The target is a ubiquitin-like domain-containing protein from Blepharisma stoltei, possibly a single domain of it: MRITIEPERTLGIEAISVDPNYDDTIENVMCLISLKITTVSSSELELIYNGRLLPLSTTLDKQNIREGHTLQLKRRRTSCCTLL

The starting binder is a nanobody of 121 residues: QVQLQESGGGVVGPGGSLRLACAFSGRISDFRLLAWFRQTPGEERDFVAAIMASSSSTSYGDFVEGRFTITRDNAKNTVNLQMNFLKPEDTADYYCAAVRPRNPGSFEYYWGQGTQVTVSS

Here is the predicted structure of the unmutated complex.
Amino acid sequence: MRITIEPERTLGIEAISVDPNYDDTIENVMCLISLKITTVSSSELELIYNGRLLPLSTTLDKQNIREGHTLQLKRRRTSCCTLL
Amino acid sequence: QVQLQESGGGVVGPGGSLRLACAFSGRISDFRLLAWFRQTPGEERDFVAAIMASSSSTSYGDFVEGRFTITRDNAKNTVNLQMNFLKPEDTADYYCAAVRPRNPGSFEYYWGQGTQVTVSS
Repeated sequence: MRITIEPERTLGIEAISVDPNYDDTIENVMCLISLKITTVSSSELELIYNGRLLPLSTTLDKQNIREGHTLQLKRRRTSCCTLL
Repeated sequence: QVQLQESGGGVVGPGGSLRLACAFSGRISDFRLLAWFRQTPGEERDFVAAIMASSSSTSYGDFVEGRFTITRDNAKNTVNLQMNFLKPEDTADYYCAAVRPRNPGSFEYYWGQGTQVTVSS
């Protein structure tokens, strides 16, 4: 299936498309994304669908992600270390 | 330890075809995906094509425009890139890569030595 990856504006990268299978994990999708971006490490990123953070171990079909859907790519926001 | 060896590069005219092959010394199943990249002098490596090691999922760089096809042969432990309708802009060193998780969300890349493709009149 084809899905769109829409990065948040602050990442400074353009939307990209990937063609995963329905049973691919979110980590597999992140691997496909890492092939197309060079300016940000995939370890600093997370995927969001319908306002929900997608864990790496779930699959596209378990999240009801289908052909033509869009996932949001955002910088991880778990760190208080940005205040150091 | 994993070793990757590319072959099939060469010189062709515009509109020509080449088939690149990548042979692995390890098992394809030890990796998440297998890929081709290319590089011209003075530029960063550019993504060409990828195939998942355990499924039929593929991905291509936008410049490919349907001209290239990546395939996997698990019996021969190889990954191939069929390149059609070649343009002078496709001239580059082409690298095979194998990719696996290192830590959650990060990936380790293993690279071949590269094979030169030259498209000239």

Residues are numbered sequentially along each chain, not by an antibody convention. All structures and outcomes here come from computation, and none from experiment.

The site centres on a target helix, where polar E27 and N28 lead into hydrophobic C31, L32 and L35, followed by K36. The target's P20, N21 and D24 flank one side, and its S42 and S43 the other. The nanobody meets this surface with its three variable loops, CDR1 to CDR3, and part of its framework. Each mutant is compared with its parent, the best design up to that point.

## A50I and S56T

In the binder's CDR2, A50 grazes target L35 and S56 grazes target N21. If A50I and S56T are engineered into this binder, the target is predicted to find it a far looser partner. No reliable arrangement of the complex emerges. Isoleucine may crowd the helix, but the two effects cannot be separated, and both substitutions are dropped.

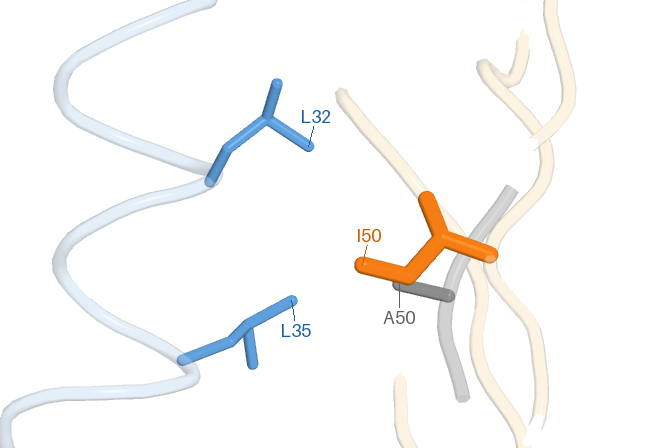
A50I beside target L32 and L35, with the old side chain gray, the new one orange and target residues blue. Here and below, any dashes link polar atoms that lie close in one sampled model; the text counts only contacts that most of the models share.

## A50G

The binder's A50 now gives up its methyl group at the fringe of target L35. Following A50G, the modelled complex shows essentially unchanged binding, and the parent stays. Glycine still skims L35, which suggests that the methyl contributes little.

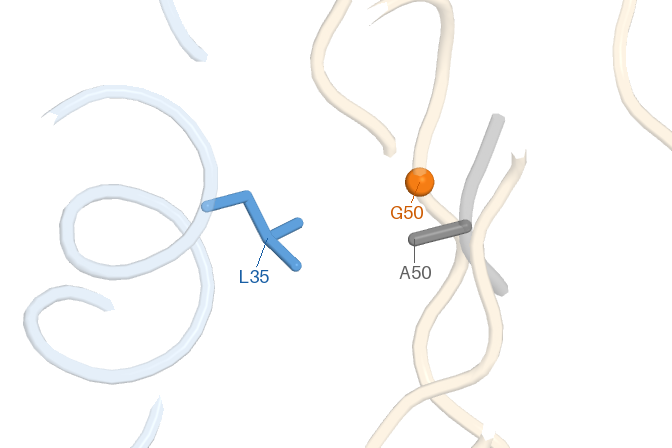
A50G beside target L35.

## G105I and F107I

In CDR3, the G105 backbone hydrogen-bonds to target E27, S42 and S43, while F107 lies against target E27, M30, C31, S34 and S42. With isoleucine at both positions, the binder is expected to bind less tightly, so the parent stands. The hydrogen bonds vanish, and both isoleucines make only glancing contacts. The loop probably benefits from glycine's close approach, the ring's breadth, or both.

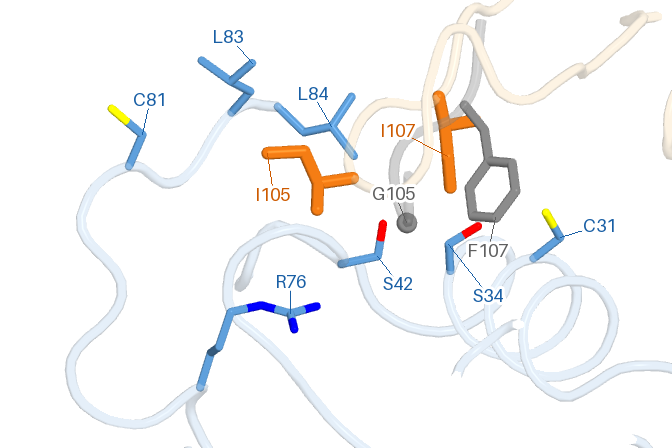
G105I and F107I, with target residues including C31, S34, S42 and R76.

## P101V

P101 in CDR3 only brushes target E27. Evaluating P101V suggests better binding to the target, and this mutant becomes the parent. Valine rests against E27, and binder Y109 gains a hydrogen bond to the backbone of target S34. Removing proline's constraint may let the loop settle against the helix.

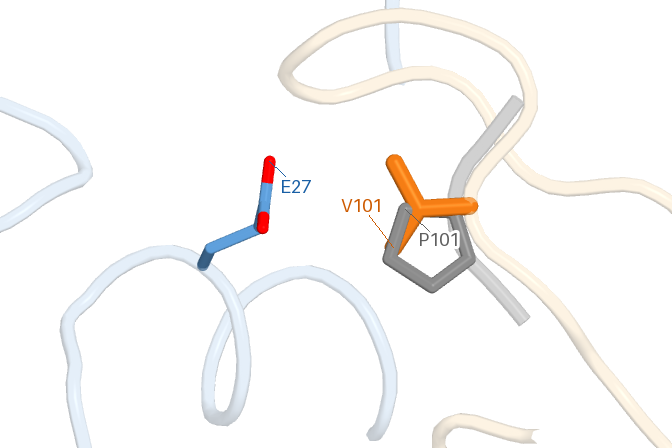
P101V beside target E27.

## S56G and Y109E

In this parent, S56 of CDR2 hydrogen-bonds to target N21. Y109 of CDR3 hydrogen-bonds to target S34 and the helix backbone, and leans on target L35. The affinity of the S56G, Y109E mutant is estimated to be higher than the parent's, and both substitutions are kept.

G56 has no lasting contact, while E109 lies against S34 and L35 without tyrosine's hydrogen bonds. Binder A97 and V99 now reach L35 as F47 leaves it, and binder D62 forms a salt bridge with target R2. The gain may come from this wider readjustment.

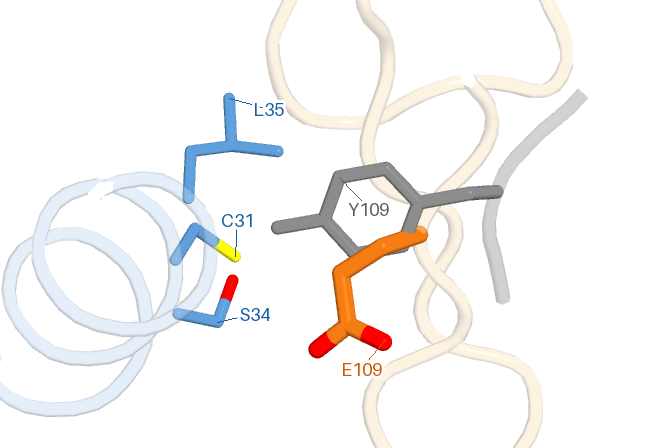
Y109E beside target C31, S34 and L35.

## A98E and G105W

In CDR3, A98 lightly meets target L35, and the G105 backbone hydrogen-bonds to target E27 and S43. Building in A98E and G105W is predicted to make the binder a much looser partner, and neither is retained. E98 finds no stable contact, while W105 lies on target S42, S43 and L56 without the backbone bonds. The binder shifts on the target, perhaps to accommodate the bulky indole.

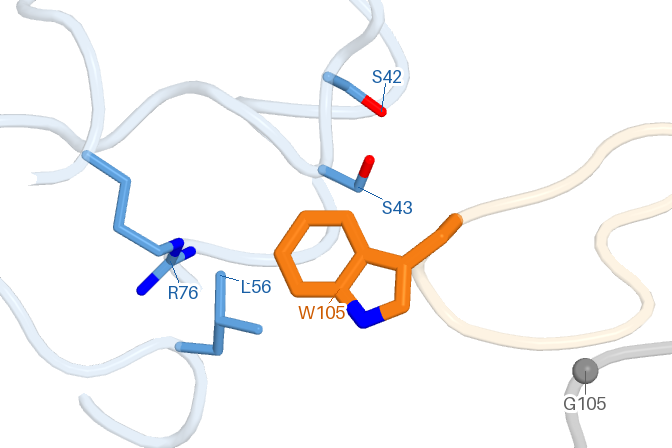
G105W near target S42, S43, L56 and R76, with the old binder laid onto the new pose.

## A53L and S57F

In CDR2, A53 makes no persistent contact and S57 hydrogen-bonds to target N21. Following A53L and S57F, the complex shows improved predicted binding, and both pass into the parent. F57 covers target P20 and N21, while L53 remains unengaged. Aromatic rings pair well with proline, making F57 a plausible contributor, although an indirect effect of L53 cannot be excluded.

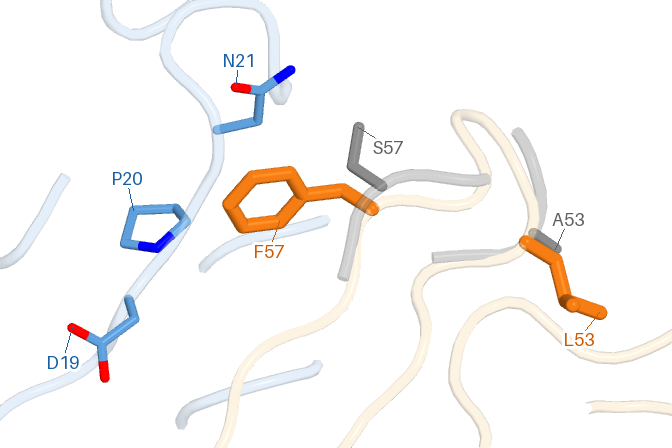
S57F and A53L, with target D19, P20 and N21.

## R32L and M52I

R32 in CDR1 forms a salt bridge with target E27, hydrogen-bonds to N28 and touches C31. M52 in CDR2 rests on target N28 and L32. With R32L and M52I, the binder is expected to bind far less tightly, and the parent stays. The mutant cannot be placed on the target with confidence, so no contacts explain the loss.

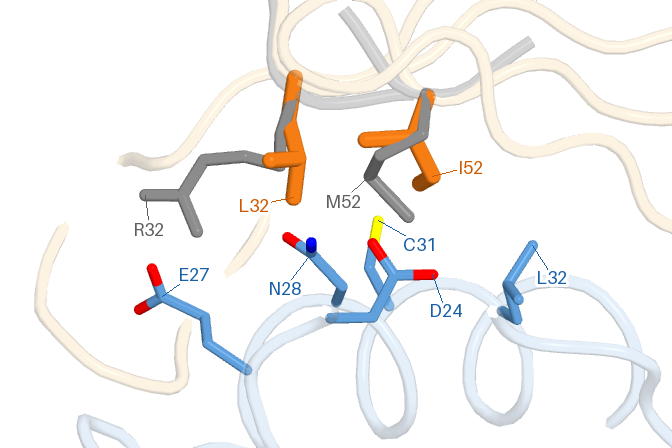
R32L and M52I, with target D24, E27, N28, C31 and L32.

## M52I

Here only binder M52 changes, at its contact with target N28 and L32. Modelling M52I suggests much poorer binding, and it is set aside. Isoleucine keeps N28 but loses L32. In these surroundings, the shorter, branched side chain apparently cannot match methionine's reach.

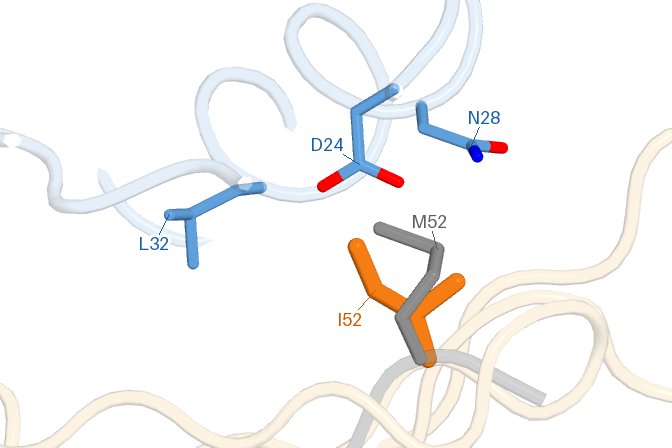
M52I beside target D24, N28 and L32.

## R32L

The other half of the pair replaces the binder arginine that engages target E27, N28 and C31. The R32L mutant's affinity is estimated to be far below the parent's, and arginine stays. Leucine retains only the C31 contact. Losing the salt bridge and hydrogen bond is probably costly in this parent, and several contacts elsewhere disappear too.

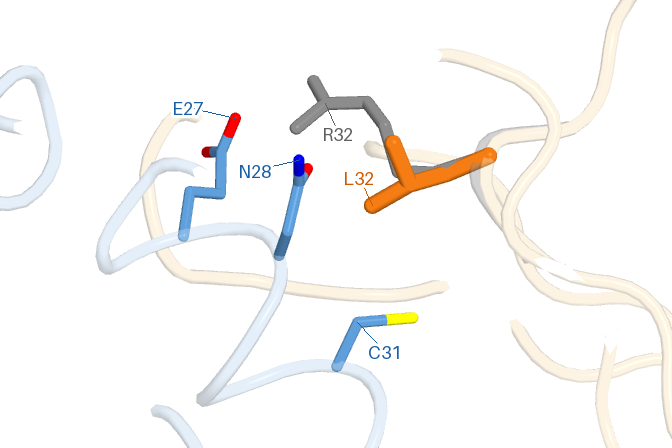
R32L beside target E27, N28 and C31.

## S59H and V99I

S59 in CDR2 skims target D19, and V99 in CDR3 sits against target C31 and L35. If S59H and V99I are introduced, the target is predicted to find the binder a much looser partner, so neither is kept.

H59 hydrogen-bonds to the D19 backbone and touches target L32, while I99 keeps valine's partners. However, binder L33, F57 and A97 lose contacts, and binder D62 approaches the like charge of target D19. The added bulk may disturb the surrounding fit.

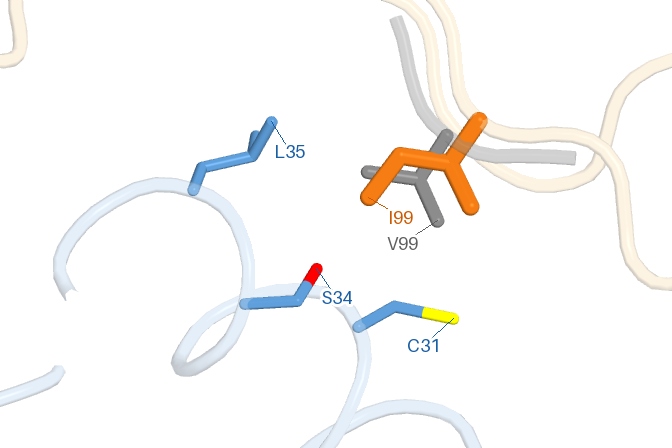
V99I beside target C31, S34 and L35.

## L33A, M52I and F57G

L33 in CDR1 contacts target C31, L32 and L35. In CDR2, M52 meets target N28 and L32, and F57 covers target P20 and N21. Following L33A, M52I and F57G, the computed complex shows improved binding, and all three are carried forward.

A33 and G57 make only faint contacts, but I52 now spans target N28, C31 and L32. Binder S55 gains hydrogen bonds to target N21 and D24, and binder F47 returns to target L35. Since M52I alone is strongly unfavorable, smaller neighbours probably let isoleucine approach the helix.

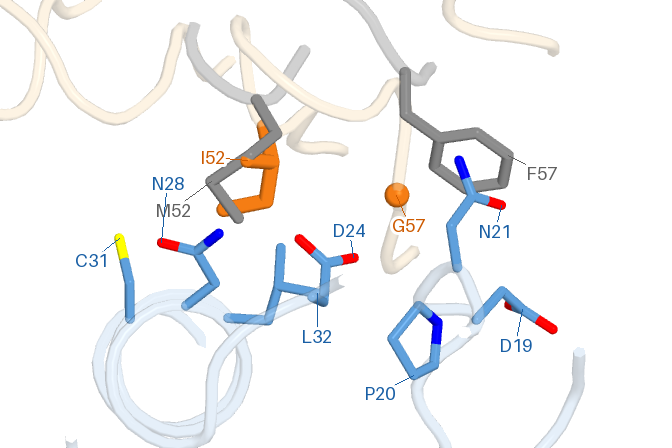
M52I and F57G, with target residues including P20, N21, N28, C31 and L32.

## A33D and I52T

Binder A33 grazes target C31, and binder I52 lies across target N28, C31 and L32. With A33D and I52T, the binder is expected to bind much less tightly, and the parent stands. T52 gains a hydrogen bond to target D24 but loses C31, while D33 sits loosely by target C31, L32 and L35. The likely cost is stripping water from polar groups, especially a carboxylate, beside a hydrophobic surface.

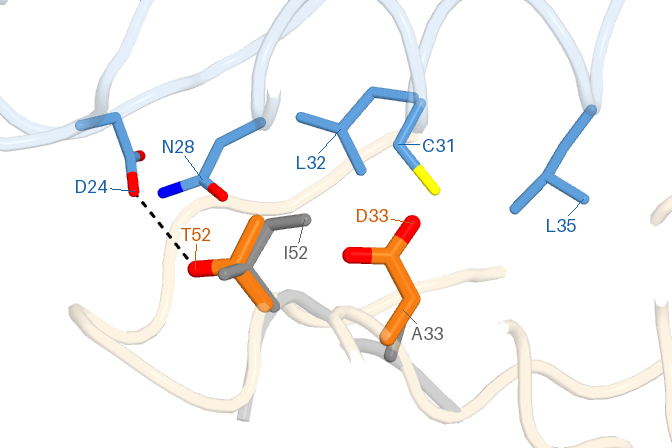
I52T and A33D, with target D24, N28, C31, L32 and L35.

## I52L and S54A

In CDR2, I52 touches target N28, C31 and L32, while S54 just reaches N28. Assessing I52L with S54A suggests roughly unchanged binding, and neither is adopted. Leucine keeps N28 and L32 but not C31, and alanine has no regular partner. A hydrophobic side chain of the same size seems adequate at 52 in this setting.

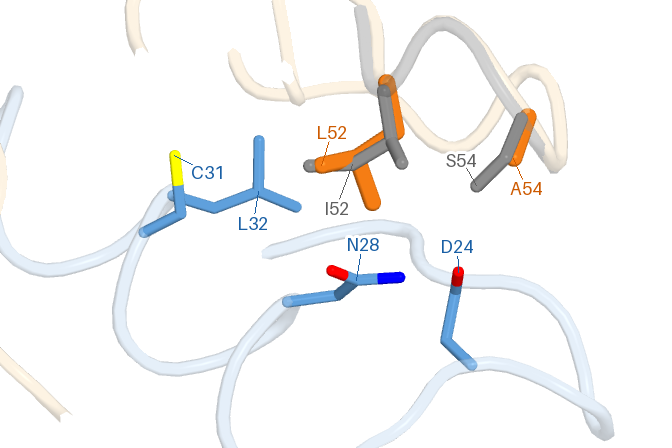
I52L and S54A, with target D24, N28, C31 and L32.

## R32L and E109Y

Binder R32 still engages target E27, N28 and C31, and binder E109 rests on target L35. The affinity of the R32L, E109Y mutant is estimated to be close to that of the parent, which is retained.

The new leucine lies against N28 and C31 with no salt bridge, and tyrosine keeps the L35 contact. The earlier penalty for R32L therefore appears to depend on context. Tyrosine may compensate, or the remodelled interface may suit leucine better.

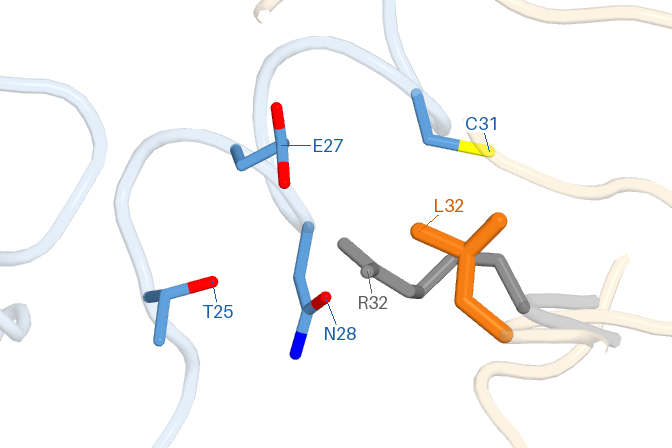
R32L beside target T25, E27, N28 and C31.

## I52V, S55I and F107L

In CDR2, I52 contacts target N28, C31 and L32, and S55 hydrogen-bonds to target N21 and D24. F107 in CDR3 bridges the helix and target S42. Introducing I52V, S55I and F107L is predicted to give a far looser partner, and all are discarded.

V52 loses C31, and I55 trades the D24 hydrogen bond for nonpolar contact with an acidic loop. L107 reaches only target S34 and L35, giving up most of the ring's footprint. Any of these changes could contribute.

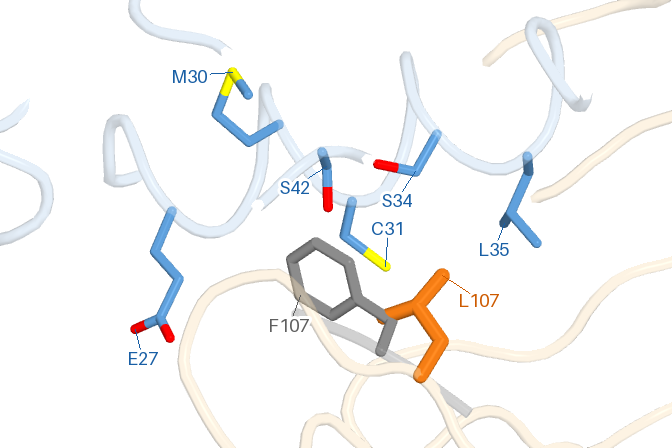
F107L among target E27, M30, C31, S34, L35 and S42.

## S55N and N103Y

Binder S55 bonds to target N21 through its backbone and to target D24 through its hydroxyl, while N103 in CDR3 brushes target E27. Following S55N and N103Y, the modelled complex shows severely impaired binding, and the parent stays. N55 keeps both bonds and adds one to target D23, while Y103 grazes target S43. Binder S59 loses target V18, but the contacts do not explain so large a decline.

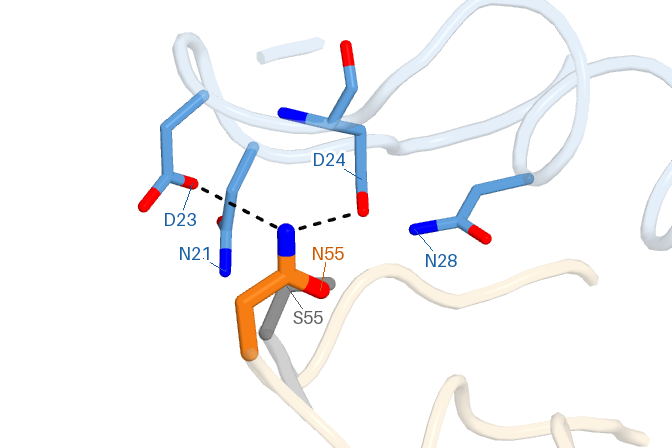
S55N beside target N21, D23, D24 and N28.

## S59D and S106G

S59 in CDR2 nestles against target V18 and L32, and S106 in CDR3 skims target S42 and S43. With S59D and S106G, the binder is expected to bind less tightly, so neither is kept. G106 remains peripheral, and D59 forms a salt bridge with target K36. However, binder D62 loses its own bridge to K36, and binder T58 loses its backbone bond to target D19. The new charge may merely displace existing interactions.

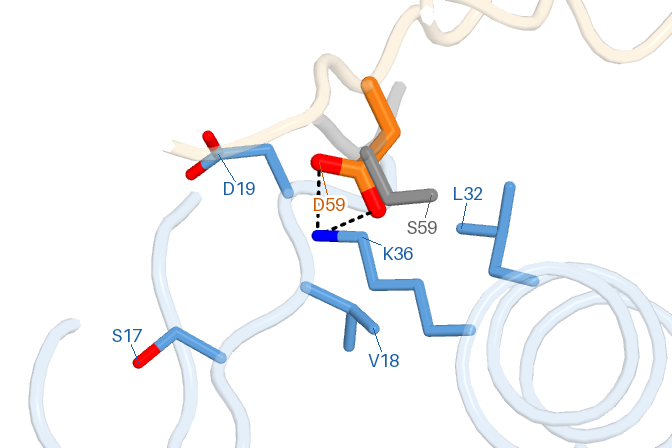
S59D among target S17, V18, D19, L32 and K36.

## The resulting design

The best design is the parent formed by L33A, M52I and F57G. Relative to the start it carries L33A, M52I, A53L, S56G, S57G, P101V and Y109E. It is predicted to bind far better, with a confidently modelled interface.

Its sequence is: QVQLQESGGGVVGPGGSLRLACAFSGRISDFRALAWFRQTPGEERDFVAAIILSSGGTSYGDFVEGRFTITRDNAKNTVNLQMNFLKPEDTADYYCAAVRVRNPGSFEEYWGQGTQVTVSS

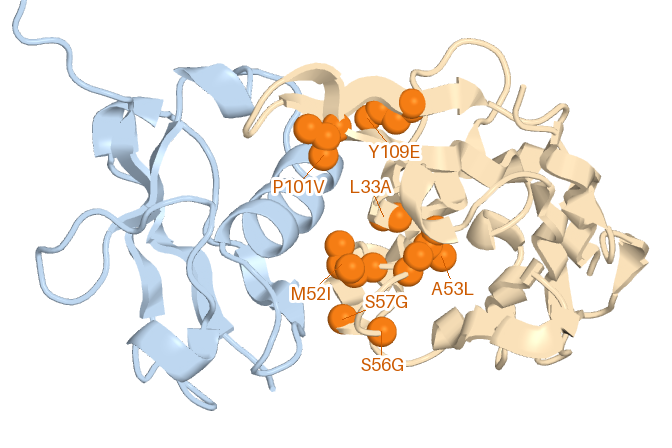
The whole final complex, with the target pale blue, the binder pale orange and side chains that differ from the start as orange spheres.

## What the target favors

The predictions favor a largely hydrophobic cover for target C31, L32 and L35, supplied by binder F37, F47, I52 and V99. Isoleucine or leucine suits binder position 52 when 33 and 57 are small, whereas methionine outperforms isoleucine when they are large. In CDR3, the preferred combination is valine at 101, glycine at 105 with its backbone hydrogen bonds, and a broad phenylalanine ring at 107.

Polar contacts surround this core. Binder R32 pairs with target E27, although leucine can replace it in one combination. Binder S55 bonds to target N21 and D24, binder T58 to the backbone of target D19, and binder Y60 and D62 to target K36.

The predictions disfavor mutants with extra bulk at binder positions 50 or 105, polar groups at 33 and 52, aliphatic residues at 107, or replacements for serine at 55 and 59, although these warnings rest on combined substitutions. An added hydrogen bond or salt bridge does not ensure better predicted binding, and each side chain is best judged together with its neighbours.